Engineer: What surface does this antibody Fv cover on our target, ribonucleoside-diphosphate reductase from Desulfuromonadia?

The target sequence is: MTERKRPAALRGTTVALETNCGKLYVTVNRDPDTGLPVEVFCRFGKAGGCGSAVMDGLTRMITRGLLSGMDPQVVVRDLAGISCHLGAATCLDALAEAVALALDEGKGEDRCP

The starting Fv is: VH: QVQLVQSGAEVKKPGSSVKVSCKASGGSISLGRISWVRQAPGQGLEWMGWIKPYSGKANYAQKFQGRVIITADESSNTAYMELNSLKSEDTAVYYCAKREPGLGSGGVIEAIGLFGIWGQGTMVTVSS VL: DIVLTQTPLSLPVSLGDQASISCRSSQSLVDSDGNNLLHWYLQKPGQSPKLLIYKASNRASGVPDRFSGSGSGTDFTLKISRVEAEDLGVYFCSQSLNQNTATFGAGTKLELK

Co-folded model of the target and the binder:
Amino acid sequence: MTERKRPAALRGTTVALETNCGKLYVTVNRDPDTGLPVEVFCRFGKAGGCGSAVMDGLTRMITRGLLSGMDPQVVVRDLAGISCHLGAATCLDALAEAVALALDEGKGEDRCP
Amino acid sequence: QVQLVQSGAEVKKPGSSVKVSCKASGGSISLGRISWVRQAPGQGLEWMGWIKPYSGKANYAQKFQGRVIITADESSNTAYMELNSLKSEDTAVYYCAKREPGLGSGGVIEAIGLFGIWGQGTMVTVSS
Amino acid sequence: DIVLTQTPLSLPVSLGDQASISCRSSQSLVDSDGNNLLHWYLQKPGQSPKLLIYKASNRASGVPDRFSGSGSGTDFTLKISRVEAEDLGVYFCSQSLNQNTATFGAGTKLELK
Repeated sequence: MTERKRPAALRGTTVALETNCGKLYVTVNRDPDTGLPVEVFCRFGKAGGCGSAVMDGLTRMITRGLLSGMDPQVVVRDLAGISCHLGAATCLDALAEAVALALDEGKGEDRCP
Repeated sequence: QVQLVQSGAEVKKPGSSVKVSCKASGGSISLGRISWVRQAPGQGLEWMGWIKPYSGKANYAQKFQGRVIITADESSNTAYMELNSLKSEDTAVYYCAKREPGLGSGGVIEAIGLFGIWGQGTMVTVSS
Repeated sequence: DIVLTQTPLSLPVSLGDQASISCRSSQSLVDSDGNNLLHWYLQKPGQSPKLLIYKASNRASGVPDRFSGSGSGTDFTLKISRVEAEDLGVYFCSQSLNQNTATFGAGTKLELK
């Protein structure tokens, strides 16, 4: 299985989400030909807490999976429903929501030739 | 061209419950939050809560906490709002609303959303 | 939490007049990227609300350019350069800075003298 090269220019969706680690900004970039997510990265709105390195690693692995043909809906399914019983909104649910919103955005955009 | 179509008007007695449905067509309900907003006759808009259909997680305005239950059924592409222990002041038009794909896409999207798509409204009348 | 105060509550006009509606927030609505997260809706009689202006000054699709929004921080204004009959109804401001809740102003009714 060959990982495809990242296109030089991508359309992106950035979503702001509240999490137990602070406000998280998730960017989901889409393939200009398919409209499907191929790259995910994130940042916290203020200086990142203990979760910044973990989230960076996770989004790198998600990006590699997407570039290797992983279905973006798998990301939504697998990360949604991971919750903390202590009631905190998780950064994982935030990633799921951002990917879901990016899929929705891809359906609503006019595509370039 | 997502559309939200709501269930029909209802007349209820005080103390009873109402469940309003909101069915999406032209797009999946699962890809974003669905909010419920009500409007009493001659009054302003009052946000009641949202649901994330893909996970079933909901959040409610404090005024309605304990009386409102918002749910979604992905297989029928439908969200629901149930309001219990109805009082005469609950007489209102109830709307579902969601973000329109593409709206504000040149910048950061807030997950609560810009309500670009609204249902037609469901009148609920609570009277003796 | 965030309170939005609209003035006036009723604005009688003649067709062709300029109209100006104010929305004041109890807190700054500027996010970490400098965006003003204040939005305007119009609800015509017997209809659902419709988004007019998002992020203080951006017109939604299909909104005539006689509508303009301005302001920043806590003070925002919606202007209609020449009121037409189809502009009559109730105007609401709304904020999206809080990711868990939405709030609306009480509304301003634009009506004929």

Analyst: It covers a helical face carrying the acidic D93, E97, D104 and E105, and a neighboring strand from T13 to E18. Heavy-chain R33, K52, K98 and R99 form salt bridges with those acids, while heavy-chain I109 pairs with the strand's backbone. Numbering is sequential along each chain. All structures and binding outcomes here are computer predictions, not measurements.

Engineer: What happens with heavy-chain L to Y at position 31 and light-chain A to V at position 102?

Analyst: Predicted binding is improved, and this mutant becomes the baseline. In CDR-H1, tyrosine keeps leucine's packing against target A100, L103, D104 and K107, and also reaches Q73, with a hydrogen bond. Neither residue at light-chain 102 makes lasting contact, so the tyrosine is the likelier contributor, though it is not tested alone.

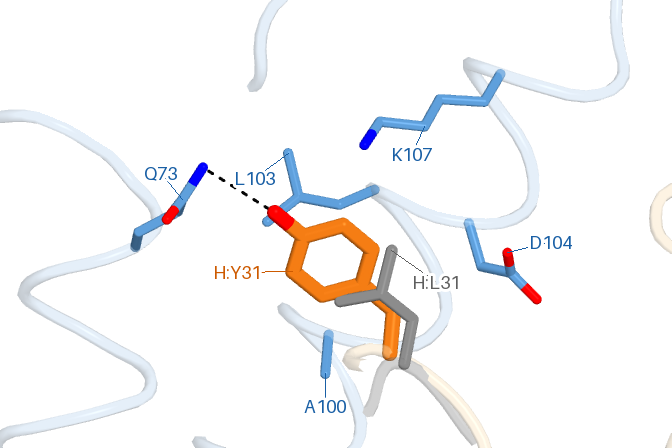
Heavy-chain L to Y at position 31, old side chain gray and new orange, with target Q73, A100, L103, D104 and K107 in blue. In every panel, a dashed line is a polar contact in that particular model; the text goes by what most predictions agree on, which may be fewer bonds.

Engineer: And heavy-chain K to R at position 52 with light-chain Q to Y at position 99?

Analyst: The calculation disfavors the pair. The CDR-H2 lysine bridges both target D93 and E97, whereas arginine holds only D93. The CDR-L3 tyrosine hydrogen-bonds to both acids, but light-chain D31 ends up near the like-charged target E18. The lost bridge and that repulsion may outweigh the gains.

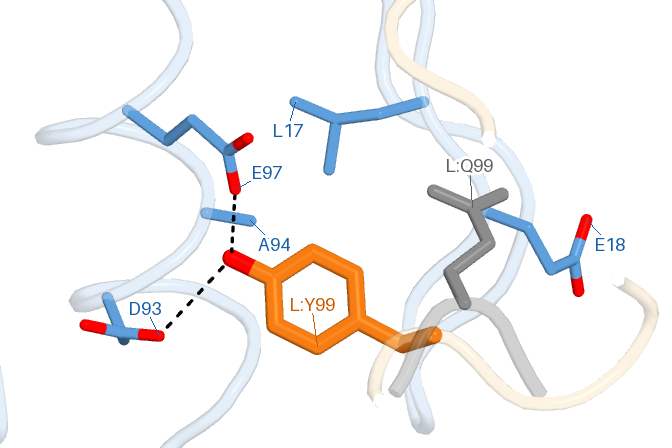
Light-chain Q to Y at position 99, the old binder overlaid on the new pose, with target L17, E18, D93, A94 and E97.

Engineer: What about heavy-chain E to R at position 100?

Analyst: Predicted binding is essentially unchanged, so the baseline stays. Either side chain at this CDR-H3 position only grazes target E105, probably why reversing the charge matters little.

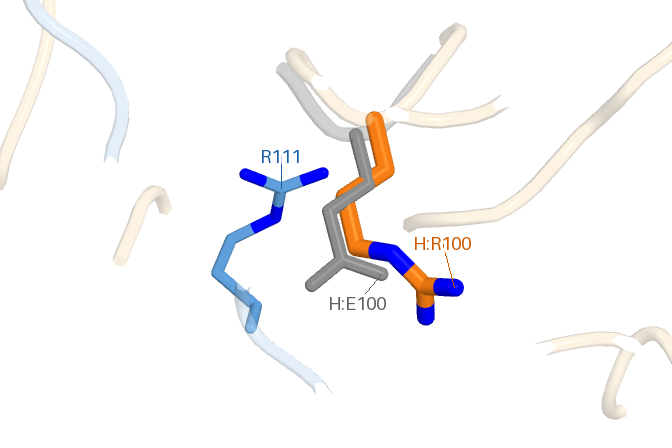
Heavy-chain E to R at position 100, with target R111.

Engineer: Suppose the heavy chain takes Y to D at position 31 and E to Y at position 100?

Analyst: That is predicted to be severely damaging. Aspartate gives up most of the ring's packing and the hydrogen bond to target Q73, and puts negative charge beside D104. The new tyrosine finds no stable partner. The pose shifts and heavy-chain K98 loses its bridge to target D104, plausibly through that repulsion.

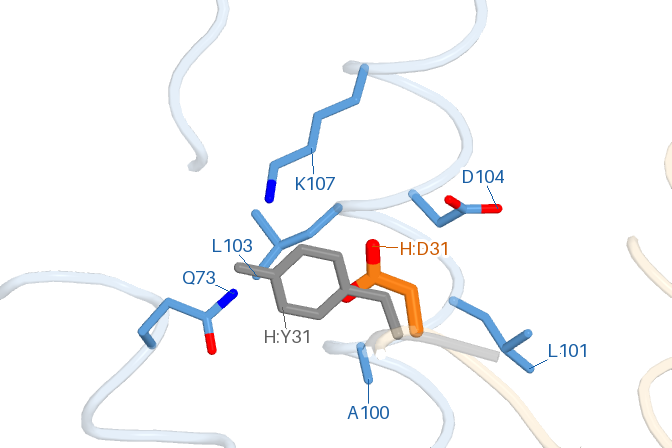
Heavy-chain Y to D at position 31, with target Q73, A100, L103, D104 and K107.

Engineer: How does heavy-chain P to R at position 101 fare?

Analyst: Predicted binding is sharply reduced. The CDR-H3 proline rests against target D104. Arginine might seem a natural partner for that acid, but the mutant cannot be placed reliably, so its contacts are unknown. Perhaps the loop needs a compact or rigid residue here.

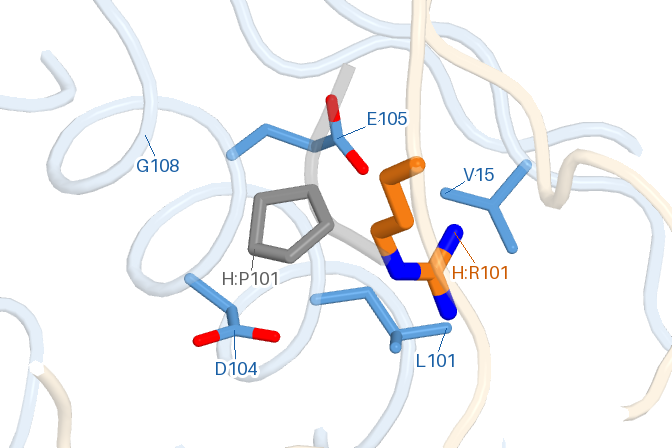
Heavy-chain P to R at position 101, overlaid on the earlier pose, with target V15, L101, D104 and E105.

Engineer: What of heavy-chain R to Y at position 33, R to Y at position 99 and P to R at position 101, plus light-chain D to Y at position 33?

Analyst: These are expected to hurt badly, and again the pose is uncertain. They remove the arginines that bridge target E97 and E105 and the aspartate that hydrogen-bonds to target Y25. Since the proline replacement is very damaging alone, the other three cannot be judged.

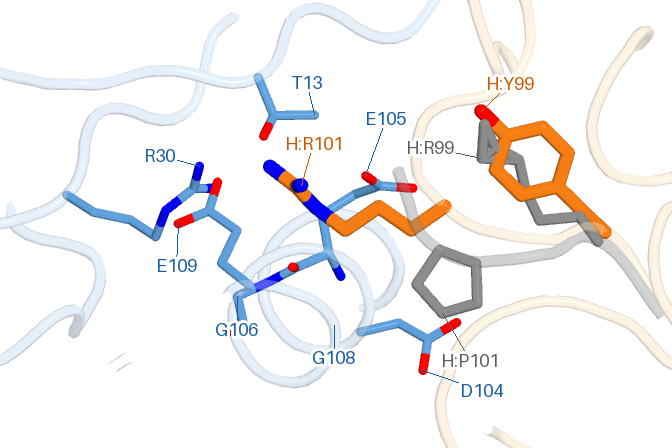
Heavy-chain P to R at position 101 and R to Y at position 99, overlaid on the earlier pose, with target T13, D104, E105 and E109.

Engineer: And heavy-chain E to D at position 110?

Analyst: It is predicted to strengthen binding and joins the baseline. Both acids merely brush target A16, but heavy-chain I112 and light-chain Q99 now pack against target L17, and Q99 hydrogen-bonds to the backbone of target E18. The shorter side chain may let the loops settle against the strand, despite lost contacts with target A100 and Y25.

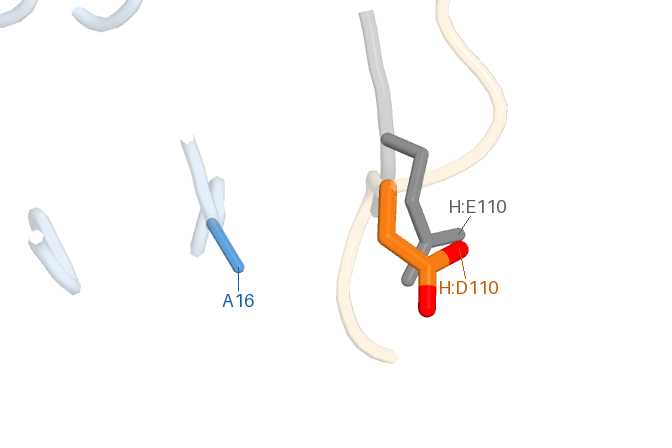
Heavy-chain E to D at position 110, with target A16.

Engineer: What does heavy-chain I to V at position 112 do?

Analyst: Predicted binding is reduced. Isoleucine reaches target L17, while valine, one carbon smaller, loses that hydrophobic contact. Heavy-chain K57 also loses a salt bridge to target D93. Reach appears to matter here.

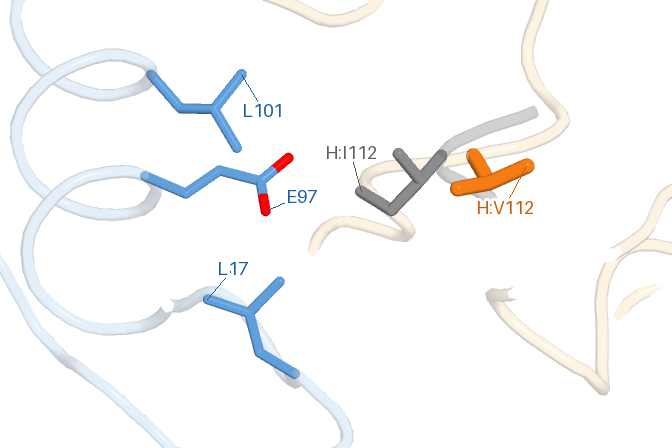
Heavy-chain I to V at position 112, with target L17, E97 and L101.

Engineer: How about heavy-chain R to Y at position 33 with E to D at position 100?

Analyst: The calculation strongly disfavors them. Tyrosine lies against target E97 and L101, but offers E97 a neutral hydrogen bond in place of a salt bridge. Aspartate loses a marginal contact with target E105, and heavy-chain P101 and I112 lose their packing. The missing charge pair is a likely cause, though not isolated.

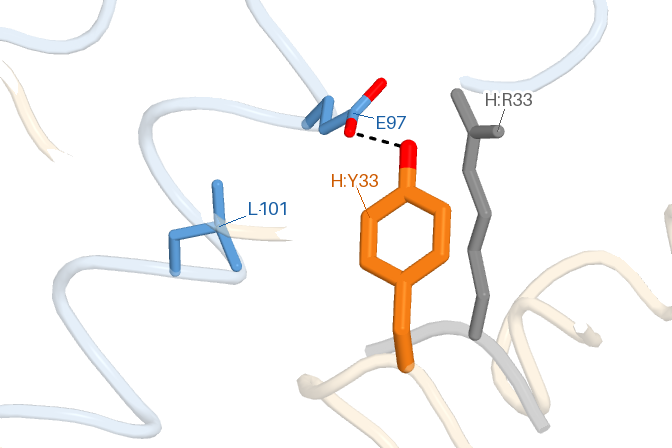
Heavy-chain R to Y at position 33, with target E97 and L101.

Engineer: What does heavy-chain E to R at position 100 do on the current baseline?

Analyst: It is predicted to be tolerated, with no clear gain, and is not kept. As before, both side chains only skim target E105.

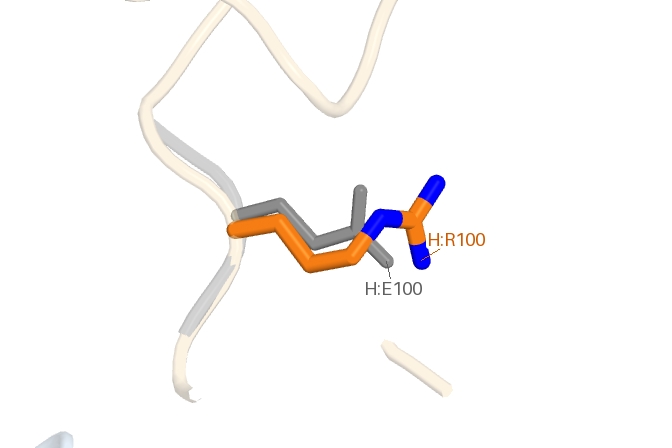
Heavy-chain E to R at position 100, with no target residue close enough to draw.

Engineer: And that replacement together with heavy-chain P to V at position 101 and I to S at position 109, plus light-chain Q to S at position 99?

Analyst: This mutant is predicted to weaken binding. Heavy-chain S109 loses isoleucine's packing against target T13, V15 and E105 and its backbone hydrogen bonds to T14 and A16. The light-chain serine keeps only some of glutamine's contacts. In the shifted pose, arginine bridges the target's D110 and valine touches its D104 and E105, apparently too little to repay the loosened grip on the strand.

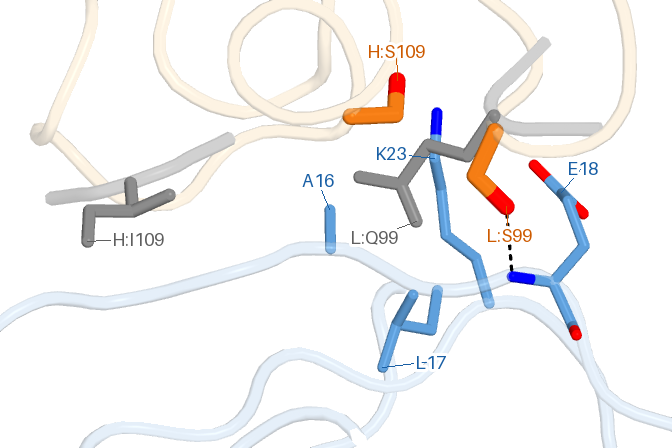
Heavy-chain I to S at position 109 and light-chain Q to S at position 99, the old binder overlaid on the new pose, with target A16, L17, E18 and K23.

Engineer: What about heavy-chain G to N at position 107?

Analyst: Predicted binding stays about the same, and the baseline keeps glycine. Asparagine turns a faint contact with target T14 into a backbone hydrogen bond, but heavy-chain V108 comes away from target A16. The changes may cancel.

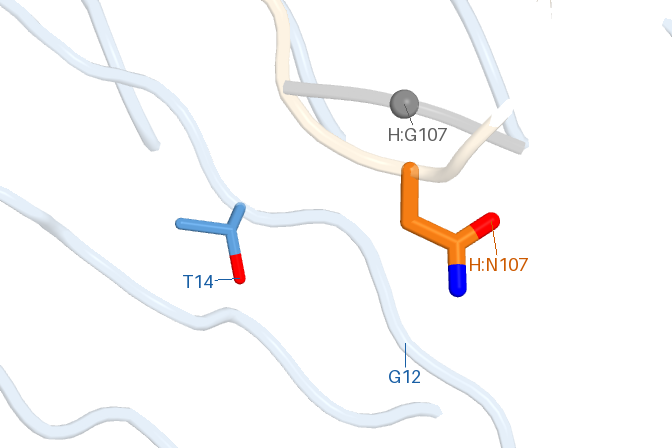
Heavy-chain G to N at position 107, with target G12 and T14.

Engineer: And heavy-chain R to Y at position 33 with S to L at position 55?

Analyst: Predicted binding is greatly reduced. Leucine sits more fully against target A80 than serine does, but tyrosine again forfeits the salt bridge to target E97. Heavy-chain K52 and K57 also lose their bridges to target D93. Added packing seems a poor substitute for charge pairing here.

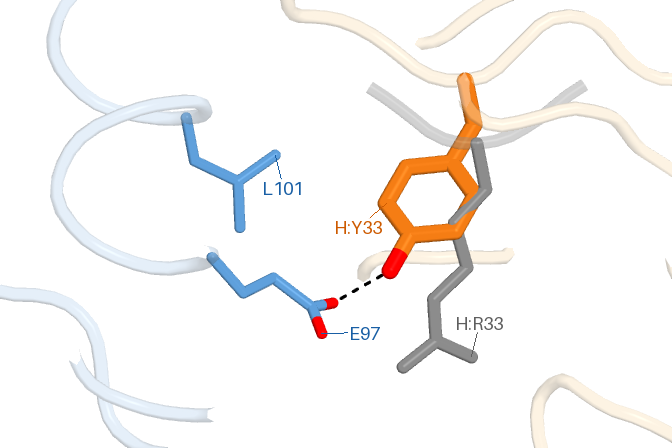
Heavy-chain R to Y at position 33, with target E97 and L101.

Engineer: What follows from heavy-chain Y to D at position 31 and G to A at position 107?

Analyst: The pair is expected to hurt. Aspartate gains a salt bridge to target K107, but loses the packing against L103 and sits beside the negative D104. Alanine, like glycine, hardly meets target T14, which points to the aspartate as the likelier cause.

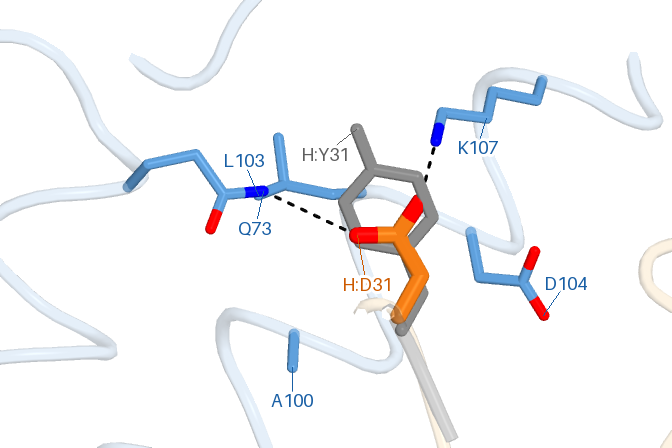
Heavy-chain Y to D at position 31, with target L103, D104 and K107.

Engineer: How about heavy-chain Y to W at position 31, E to R at position 100 and G to L at position 113, with light-chain L to F at position 37?

Analyst: The combination is predicted to be advantageous and becomes the baseline. Where tyrosine covers target L103, D104 and K107, the larger tryptophan spans Q73, V76, R77, A100, L103 and D104, across two helices. Arginine only brushes target E109, and the other two positions make no persistent contact before or after. Tryptophan is the plausible contributor, but the gain belongs to the set.

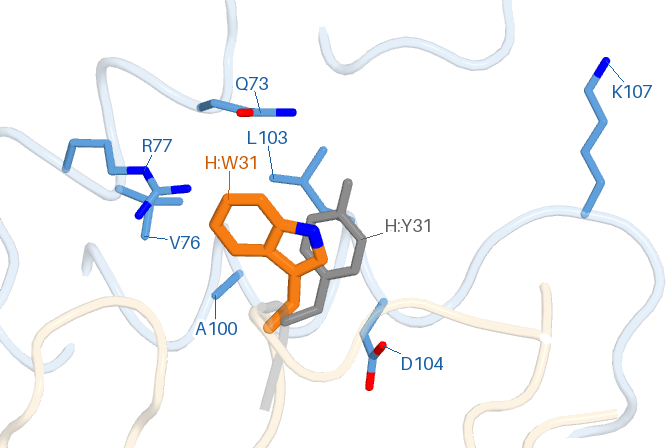
Heavy-chain Y to W at position 31, with target Q73, V76, R77, A100, L103 and D104.

Engineer: Which design is best overall?

Analyst: That mutant, with predicted binding greatly improved over the start. It carries heavy-chain W31, R100, D110 and L113, and light-chain F37 and V102.

Its sequence is: VH: QVQLVQSGAEVKKPGSSVKVSCKASGGSISWGRISWVRQAPGQGLEWMGWIKPYSGKANYAQKFQGRVIITADESSNTAYMELNSLKSEDTAVYYCAKRRPGLGSGGVIDAILLFGIWGQGTMVTVSS VL: DIVLTQTPLSLPVSLGDQASISCRSSQSLVDSDGNNFLHWYLQKPGQSPKLLIYKASNRASGVPDRFSGSGSGTDFTLKISRVEAEDLGVYFCSQSLNQNTVTFGAGTKLELK

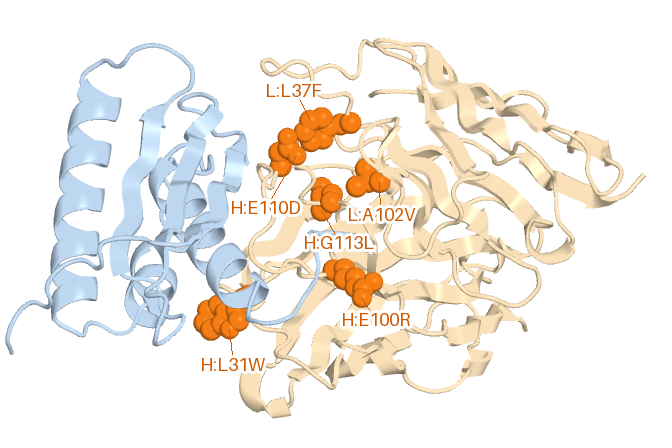
The whole final complex, target pale blue and binder pale orange, with side chains that differ from the start as orange spheres.

Engineer: So what does this target want from a binder?

Analyst: On the helices, the predictions favor a large aromatic at heavy-chain 31 and positive partners for the target's acids: heavy-chain R33 and K52 for E97, K52 and K57 for D93, K98 for D104, and R99 for E105. Along the strand, they favor hydrophobic heavy-chain I109 with its backbone pairing, the short acid at heavy-chain 110, heavy-chain I112 reaching target L17, and light-chain Q99 hydrogen-bonding to the target backbone.

They disfavor arginine for heavy-chain P101 and valine for heavy-chain I112. Judging only from combined replacements, they also disfavor aspartate at heavy-chain 31, tyrosine at 33 and serine at 109. Positive charge seems to help only where it is well placed: at heavy-chain 100, on the fringe of the interface, arginine alone leaves predicted binding about the same.